Shaping a minibinder for ribonuclease VapC

This largely helical site on ribonuclease VapC mixes aromatic, aliphatic and charged side chains. A binder must cover nonpolar surface while finding partners for the polar groups it strips of water.

Target sequence: MKVFIDTSVLIRHYYGVDKSIRLLNFALNENDAVISPNVIEETFFKLLYIETERLFGKTGKYAVKDRFLKHREKFRSVEKYIVGFIIENVESGIIELLNVNSEILRKSVEIGFNYGLLPNDALIAAACKHYGIKKIATFDDDFRKVDFLEIITLHE

Starting minibinder, 63 residues: KFVIWGFREIKKDKQKFSIDGVEVEVEKTDKEDEYIVTVPKDKKIEVKVEVVNGKLFAVLYKK

Modelled complex:
């Protein structure tokens, strides 16, 4: 069974949140884990954003740009996560990376307006609908209103 | 079956990490950025570990 892995799970997994670790491992070990390209890009940027605040006490896209350009070596754990975990698992076939075409992009705009989802979440929902993926691992409550997706939960 | 811990910050010279009943111990050596990682000696567990920027990344493979 295919389970879409949302950015919120990957961010929390990066930081070692136990619930996210169990959820991601459930998707990887007992299901077929799936992501889309926008999830990888969003994860990369958000990890840089959070690490900029953690390392330097600064926020905002200009602070992220400035701190990353000057201190790239302090962000190598982000590189290891994106490349050494996510991308390598895509290349090995453990994670399926979905293609996004213009049909999915058109559907994402429609879904965003119909369900009240911001563009990144709308694209996720559209990709899931296009490929017949009915289950999503996420901590984002916005997906609760998407009637064709089931949010995966694990009892603690 | 495997368990991926993500990154866990190493806050002490010697620290234990536990997920799903599997314990991994990390100890900082006298050398800069060098760590000893102790894993369970159960042959049902294979551990791949890396420390990056003072954070432990581990993949545990268990049956």
């Amino acid at each position: 069974m295919k389970v879409f892995i949302d950015t919120s799970v990957l961010i929390r997994h990066y930081y070692g949140v136990d619930k996210s670790i169990r959820l991601l491992n459930f998707a990887l070990n007992e299901n077929d884990a799936v992501i889309s390209p926008n999830v990888i890009e969003e994860t990369f940027f958000k990890l840089l954003y959070i690490e900029t605040e953690r390392l330097f006490g600064k926020t905002g896209k200009y602070a992220v740009k400035d701190r990353f350009l000057k201190h790239r070596e302090k962000f190598r754990s982000v590189e290891k996560y994106i490349v050494g975990f996510i991308i390598e698992n895509v290349e090995s076939g453990i994670i399926e990376l979905l293609n996004v075409n213009s049909e999915i992009l058109r559907k994402s705009v429609e879904i965003g307006f119909n369900y009240g989802l911001l563009p990144n979440d709308a694209l996720i929902a559209a990709a899931c609908k296009h490929y017949g993926i009915k289950k999503i691992a996420t901590f984002d409550d916005d997906f609760r209103k998407v009637d064709f997706l089931e949010i995966i939960t694990l009892h603690e | 079956k495997f368990v991926i811990w993500g990154f866990r910050e190493i806050k002490k010279d010697k620290q234990k990490f536990s997920i799903d009943g599997v314990e991994v111990e990390v100890e900082k050596t006298d050398k800069e950025d060098e760590y000893i990682v102790t894993v369970p000696k159960d042959k049902k567990i294979e551990v791949k570990v890396e420390v990056v920027n003072g954070k432990l990344f581990a993949v545990l493979y268990k049956k």

All structures and binding effects here are computed rather than measured, and may be mistaken. Substitutions always refer to the binder, and each design is made from, and compared with, the best design so far.

Binder Phe7 lies against target Tyr14, Ser77, Lys80 and Tyr81, and its backbone hydrogen-bonds to those of Tyr14 and Gly16. Would you expect p.Phe7Ile to loosen the binder's hold?

Result: Yes, the predicted hold loosens. No reliable placement emerges, so contacts cannot explain the loss.

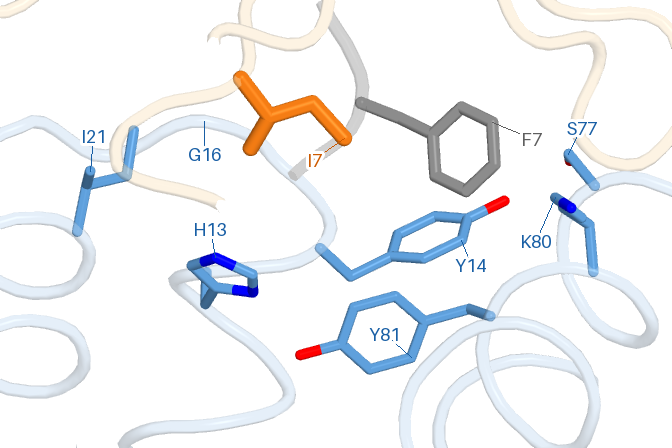
p.Phe7Ile on the earlier pose, with the old side chain gray, the new one orange, and target residues including Tyr14 and Tyr81 blue. Dashes in these pictures mark polar contacts in a single prediction; some don't hold up in repeat predictions, and the text doesn't count them.

The substitution p.Phe7Trp enlarges the same ring beside target Tyr14 and Tyr81. Is this variant worth pursuing?

Result: No, it is predicted to bind worse. Its position is uncertain, though the indole may be too bulky here.

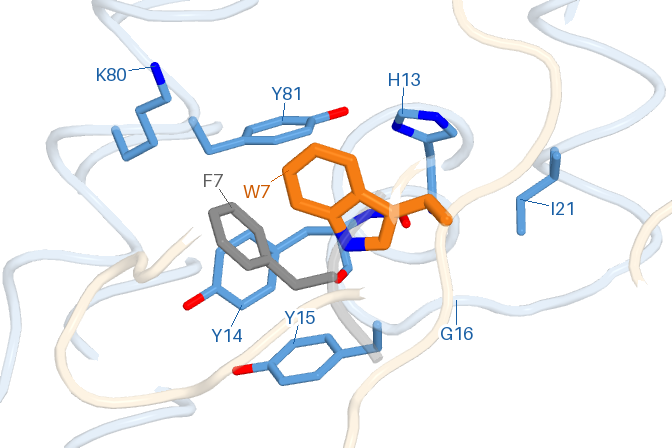
p.Phe7Trp on the earlier pose, near target Tyr14, Tyr15 and Tyr81.

Binder Phe2, in a loop, touches target Leu28 and Asn29, with a backbone hydrogen bond to the latter. How would p.Phe2Met change engagement?

Result: It weakens predicted engagement, leaving the binding geometry unresolved. A flexible chain may replace a flat ring poorly.

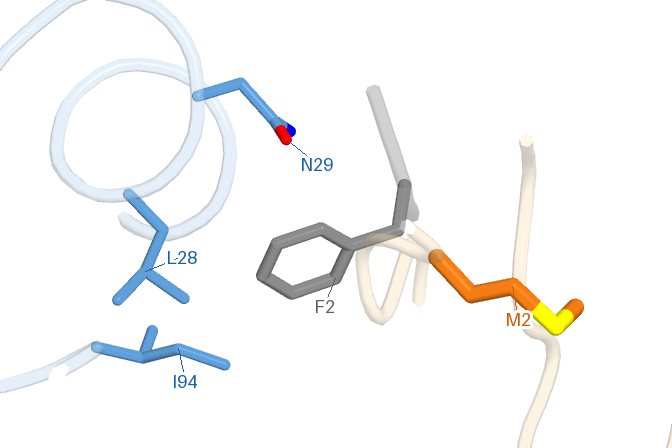
p.Phe2Met on the earlier pose, beside target Leu28, Asn29 and Ile94.

Does p.Phe2Ala, which removes the ring lying against target Leu28 and Asn29, weaken or strengthen binding?

Result: It weakens predicted binding. No dependable structure emerges, but lost nonpolar surface is a plausible cause.

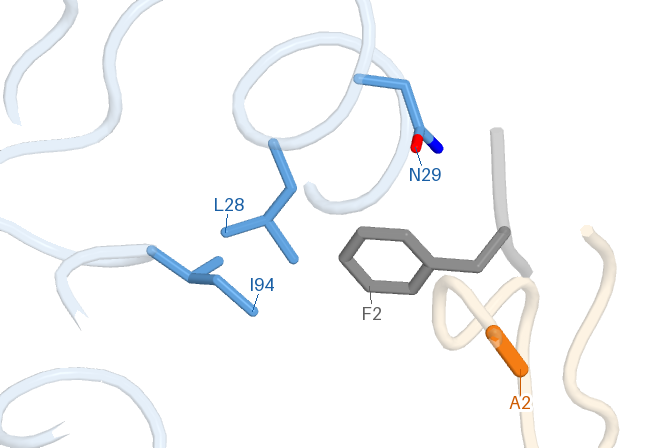
p.Phe2Ala on the earlier pose, beside target Leu28 and Asn29.

Binder Glu50, on the fifth strand, forms a salt bridge with target Lys80, while binder Phe2 meets target Leu28 and Asn29. Is combining p.Phe2Met with p.Glu50Gln harmful or helpful?

Result: Harmful, by prediction, with the placement unclear. Methionine already does worse alone, so the cost of removing the charge is unknown.

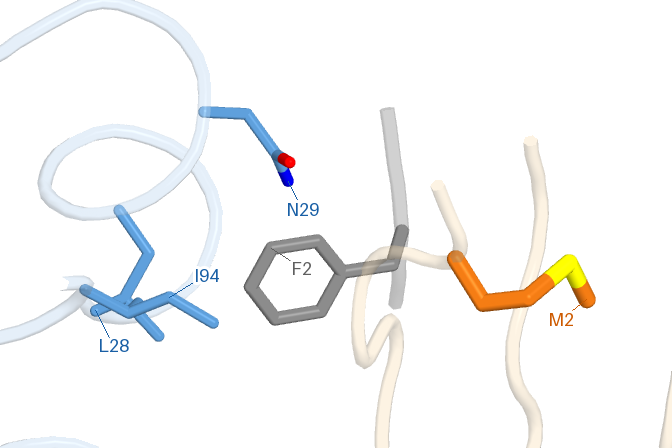
p.Phe2Met from the paired design on the earlier pose, near target Leu28 and Asn29.

On the binder's first strand, Ile4 touches target His13 and Phe85 and makes backbone hydrogen bonds to His13 and Asn25. Binder Arg8 bonds to the target's Gly16 backbone and pairs with Asp18. Would you expect p.Ile4Arg with p.Arg8Glu to loosen the hold?

Result: Yes, the computed hold loosens, and the arrangement is uncertain. Glutamate may repel target Asp18, or arginine may suit its neighbors poorly; the effects cannot be separated.

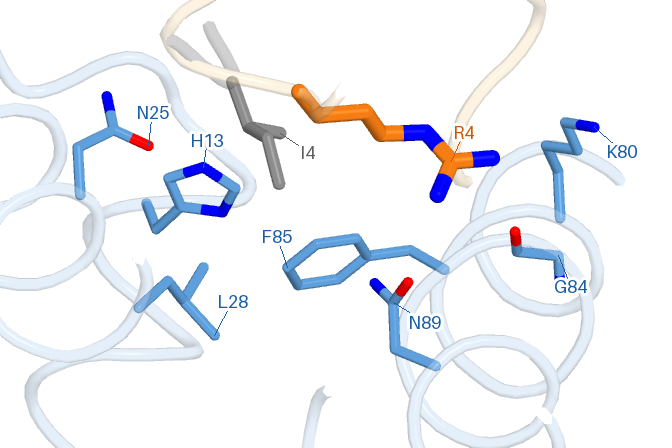
p.Ile4Arg on the earlier pose, near target His13, Asn25 and Phe85.

Binder Gly6, on the first strand, only grazes target His13 and Tyr14. Binder Lys55, on the sixth, forms a salt bridge with target Glu51. Is the design with p.Gly6Ala and p.Lys55Met worth pursuing?

Result: Yes, it is predicted to bind far better, and both substitutions carry forward. Met55 rests against target Tyr14 and Ser77, while Ala6 brushes target His13 and Ile21. Binder Trp5 gains contact with target Ile94, although binder Phe7 and Phe57 lose target Ser77 and Phe85, respectively. Methionine may bury more nonpolar surface and alanine may steady the strand, but neither is tested alone.

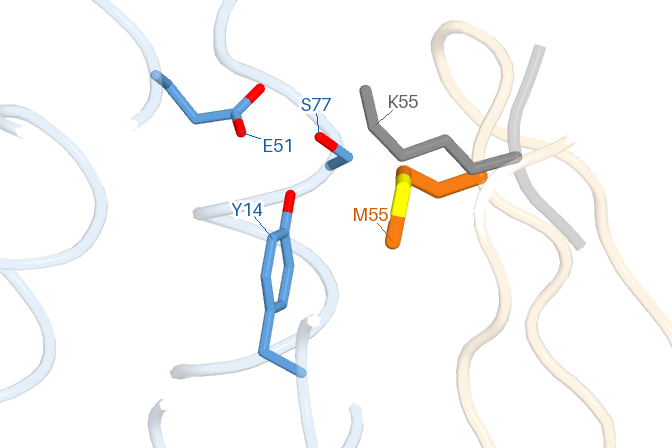
p.Lys55Met with target Tyr14, Glu51 and Ser77.

Binder Phe7 now touches target His13, Tyr14, Tyr81 and Phe85, and the backbone of binder Val3 bonds to target Asn29. How would p.Val3Ala with p.Phe7His change engagement?

Result: Predicted engagement weakens greatly. Ala3 keeps the backbone bond, but His7 retains only target His13 and Tyr81, while binder Phe57 gains target Ser77 and Tyr81. A polar ring may suit this aromatic patch poorly, though Ala3 could also contribute.

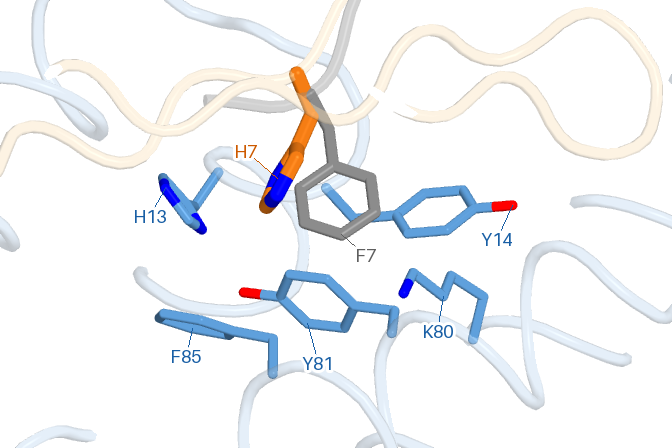
p.Phe7His among target His13, Tyr14, Tyr81 and Phe85.

Binder Ala6 makes only glancing contact with target His13 and Ile21. Does p.Ala6Thr weaken or strengthen binding?

Result: It weakens modelled binding. Threonine makes the same faint contacts, which leave the decline unexplained.

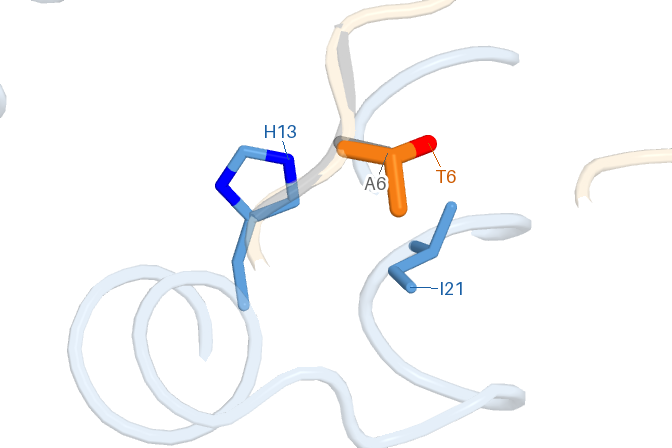
p.Ala6Thr beside target His13 and Ile21.

The substitution p.Phe7Lys puts a charge where the ring meets target His13, Tyr14, Tyr81 and Phe85. Is it harmful or helpful to the complex?

Result: Very harmful in the prediction, which settles on no trustworthy arrangement. Burying an unpaired charge among these rings is probably costly.

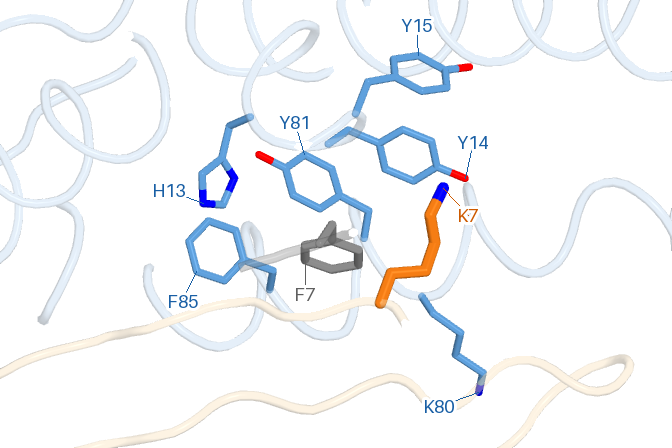
p.Phe7Lys with target Tyr14, Lys80, Tyr81 and Phe85.

Binder Asn53, in a loop, hydrogen-bonds to the target backbone at Arg76 and Ser77. Would you expect p.Asn53Glu to loosen the hold?

Result: Yes, the predicted hold loosens sharply, and the new contacts are uncertain. Unlike asparagine, glutamate's side chain cannot donate a hydrogen bond, which may leave backbone carbonyls unsatisfied.

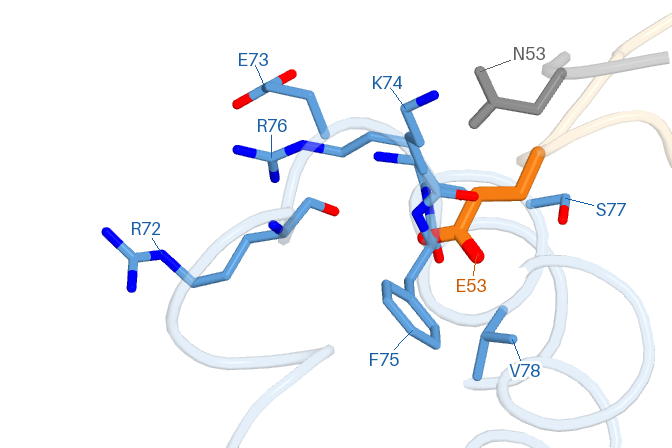
p.Asn53Glu on the earlier pose, near target Glu73, Arg76 and Ser77.

With p.Phe7Val, a small branched side chain replaces the ring against target His13, Tyr14, Tyr81 and Phe85. Is this variant worth pursuing?

Result: Yes, it is expected to bind better and becomes the best design so far. Val7 keeps target Tyr14 and Tyr81, and binder Phe57 gains target Ser77 and Tyr81. That gain also occurs in the His7 design, so valine's compact, nonpolar, strand-favoring character probably matters too. The earlier loss with isoleucine may reflect its extra carbon or the different background, which lacks Ala6 and Met55.

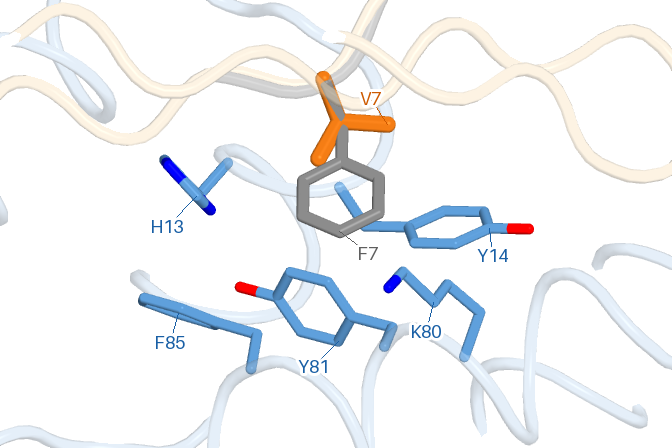
p.Phe7Val among target His13, Tyr14, Tyr81 and Phe85.

Binder Ile4 now touches target Asn25. Binder Trp5 nestles against target Leu28, Phe85, Asn89 and Ile94, with backbone hydrogen bonds to His13 and Asn25. How would p.Ile4Pro with p.Trp5Tyr change engagement?

Result: Computed engagement becomes much weaker, with no credible placement. Proline may distort the strand and tyrosine may cover less surface; either could be responsible.

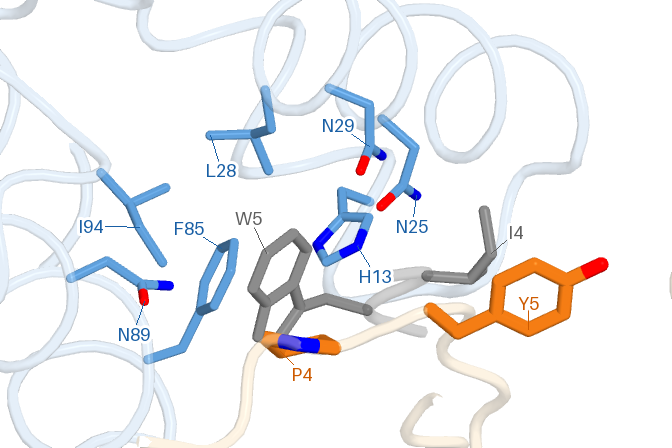
p.Trp5Tyr and p.Ile4Pro on the earlier pose, near target Asn25, Leu28, Phe85 and Ile94.

Binder Ile4 contacts target Asn25, and binder Met55 contacts target Tyr14 and Ser77. Does p.Ile4Val with p.Met55Gln weaken or strengthen binding?

Result: It greatly weakens predicted binding, and the geometry is unresolved. A polar amide may cover the tyrosine less well than methionine, but shortening residue 4 could matter too.

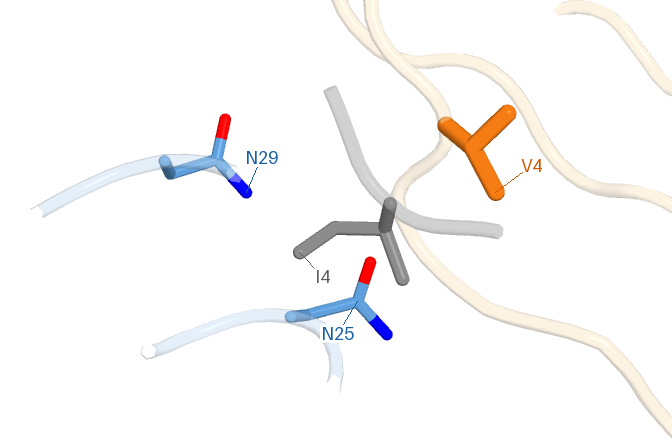
p.Ile4Val on the earlier pose, beside target Asn25 and Asn29.

Binder Phe2 now lies against target Asn29 and Glu30. Is p.Phe2Ser harmful or helpful?

Result: Strongly harmful, as modelled, with no reliable contacts to inspect. Together with the methionine and alanine designs, this suggests that the ring matters here.

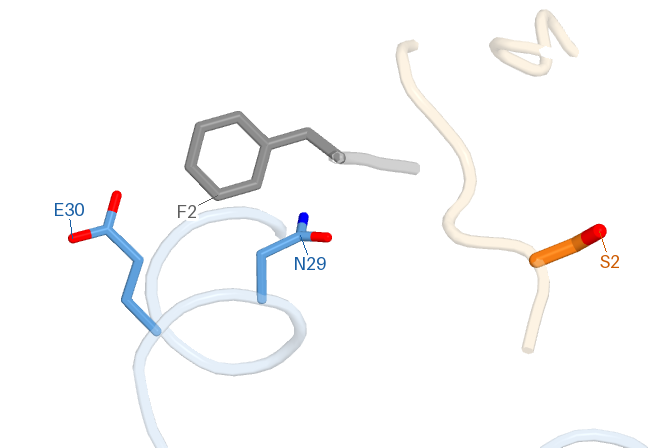
p.Phe2Ser on the earlier pose, beside target Asn29 and Glu30.

Binder Arg8 hydrogen-bonds to the target's Gly16 backbone and forms a salt bridge with Asp18. Would you expect p.Arg8Lys to loosen the hold?

Result: No, the predicted hold tightens, and this becomes the best design so far. Lysine keeps the positive charge and both interactions, so the contacts do not explain the gain.

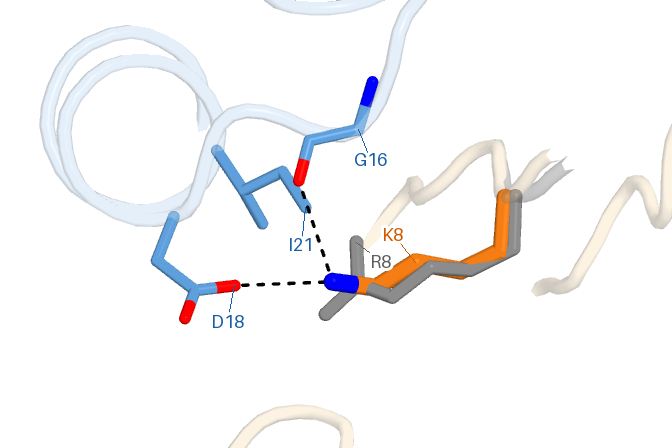
p.Arg8Lys with target Gly16, Asp18 and Ile21.

Binder Phe57, on the sixth strand, rests against target Ser77, Lys80 and Tyr81. Is the p.Phe57Leu variant worth pursuing?

Result: No, it is predicted to bind far worse and cannot be placed with certainty. Leucine may lack the broad face needed to span these residues.

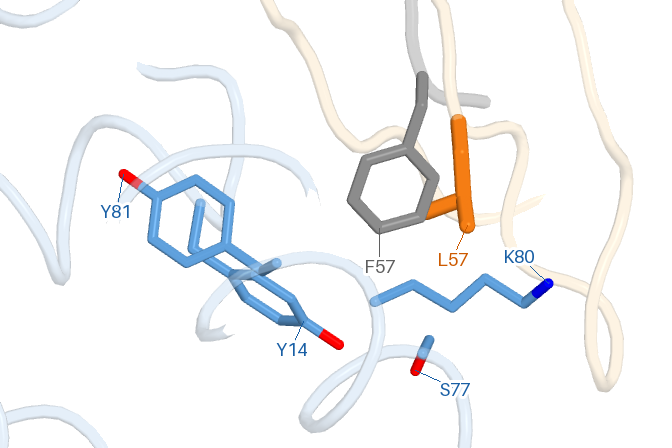
p.Phe57Leu on the earlier pose, near target Ser77, Lys80 and Tyr81.

Binder Glu50 still pairs with target Lys80. How would p.Glu50Met change engagement?

Result: Predicted engagement weakens greatly. The salt bridge disappears and the binder shifts, bringing Met50 against target Tyr81, Gly84 and Phe85. Binder Trp5 and Val7 gain packing against target His13, and Trp5 reaches target Ile95. However, Trp5 loses its backbone bond to His13, and binder Ile4 and Ala6 lose target Asn25 and Ile21, respectively. The charge pair may help keep the binder aligned.

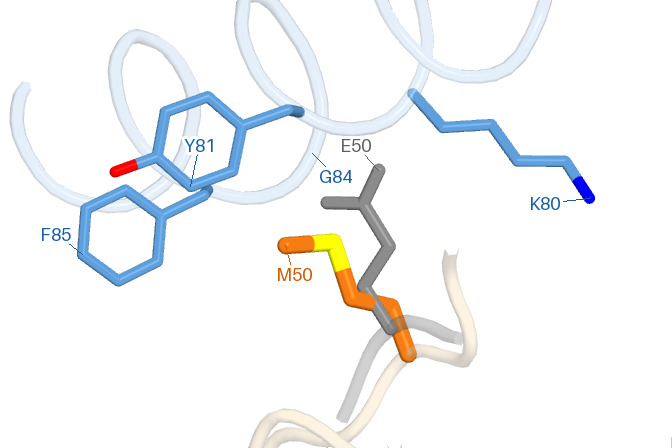
p.Glu50Met, with the old binder laid onto the new pose, near target Lys80, Tyr81, Gly84 and Phe85.

The best design overall carries p.Gly6Ala, p.Phe7Val, p.Arg8Lys and p.Lys55Met. It is predicted to bind far better than the start, with a confidently modelled interface.

Final sequence: KFVIWAVKEIKKDKQKFSIDGVEVEVEKTDKEDEYIVTVPKDKKIEVKVEVVNGMLFAVLYKK

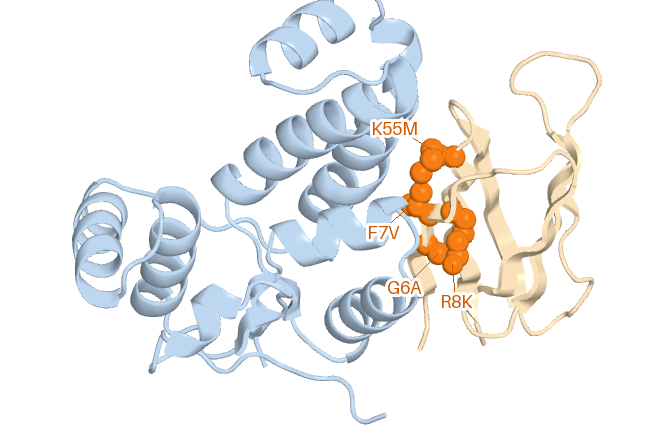
The final complex, with the target pale blue, the binder pale orange, and side chains that differ from the start as orange spheres.

The predictions favor a first strand held by backbone hydrogen bonds to target His13, Gly16, Asn25 and Asn29. Along it, large Trp5 covers target Leu28, Phe85 and Ile94, small Ala6 meets target Ile21, and compact Val7 fits against target Tyr14 and Tyr81. Nonpolar Met55 and aromatic Phe57 extend the binder's cover over those tyrosines. Around this core, binder Lys8, Glu9 and Glu50 complement target Asp18, Arg54 and Lys80, respectively, while binder Asn53 bonds to the target backbone.

The predictions also favor keeping binder Phe2, although its final contacts do not show why. They discourage polar or charged side chains at binder position 7, threonine at 6, glutamate at 53, leucine at 57, and trading the salt bridge at 50 for nonpolar contact.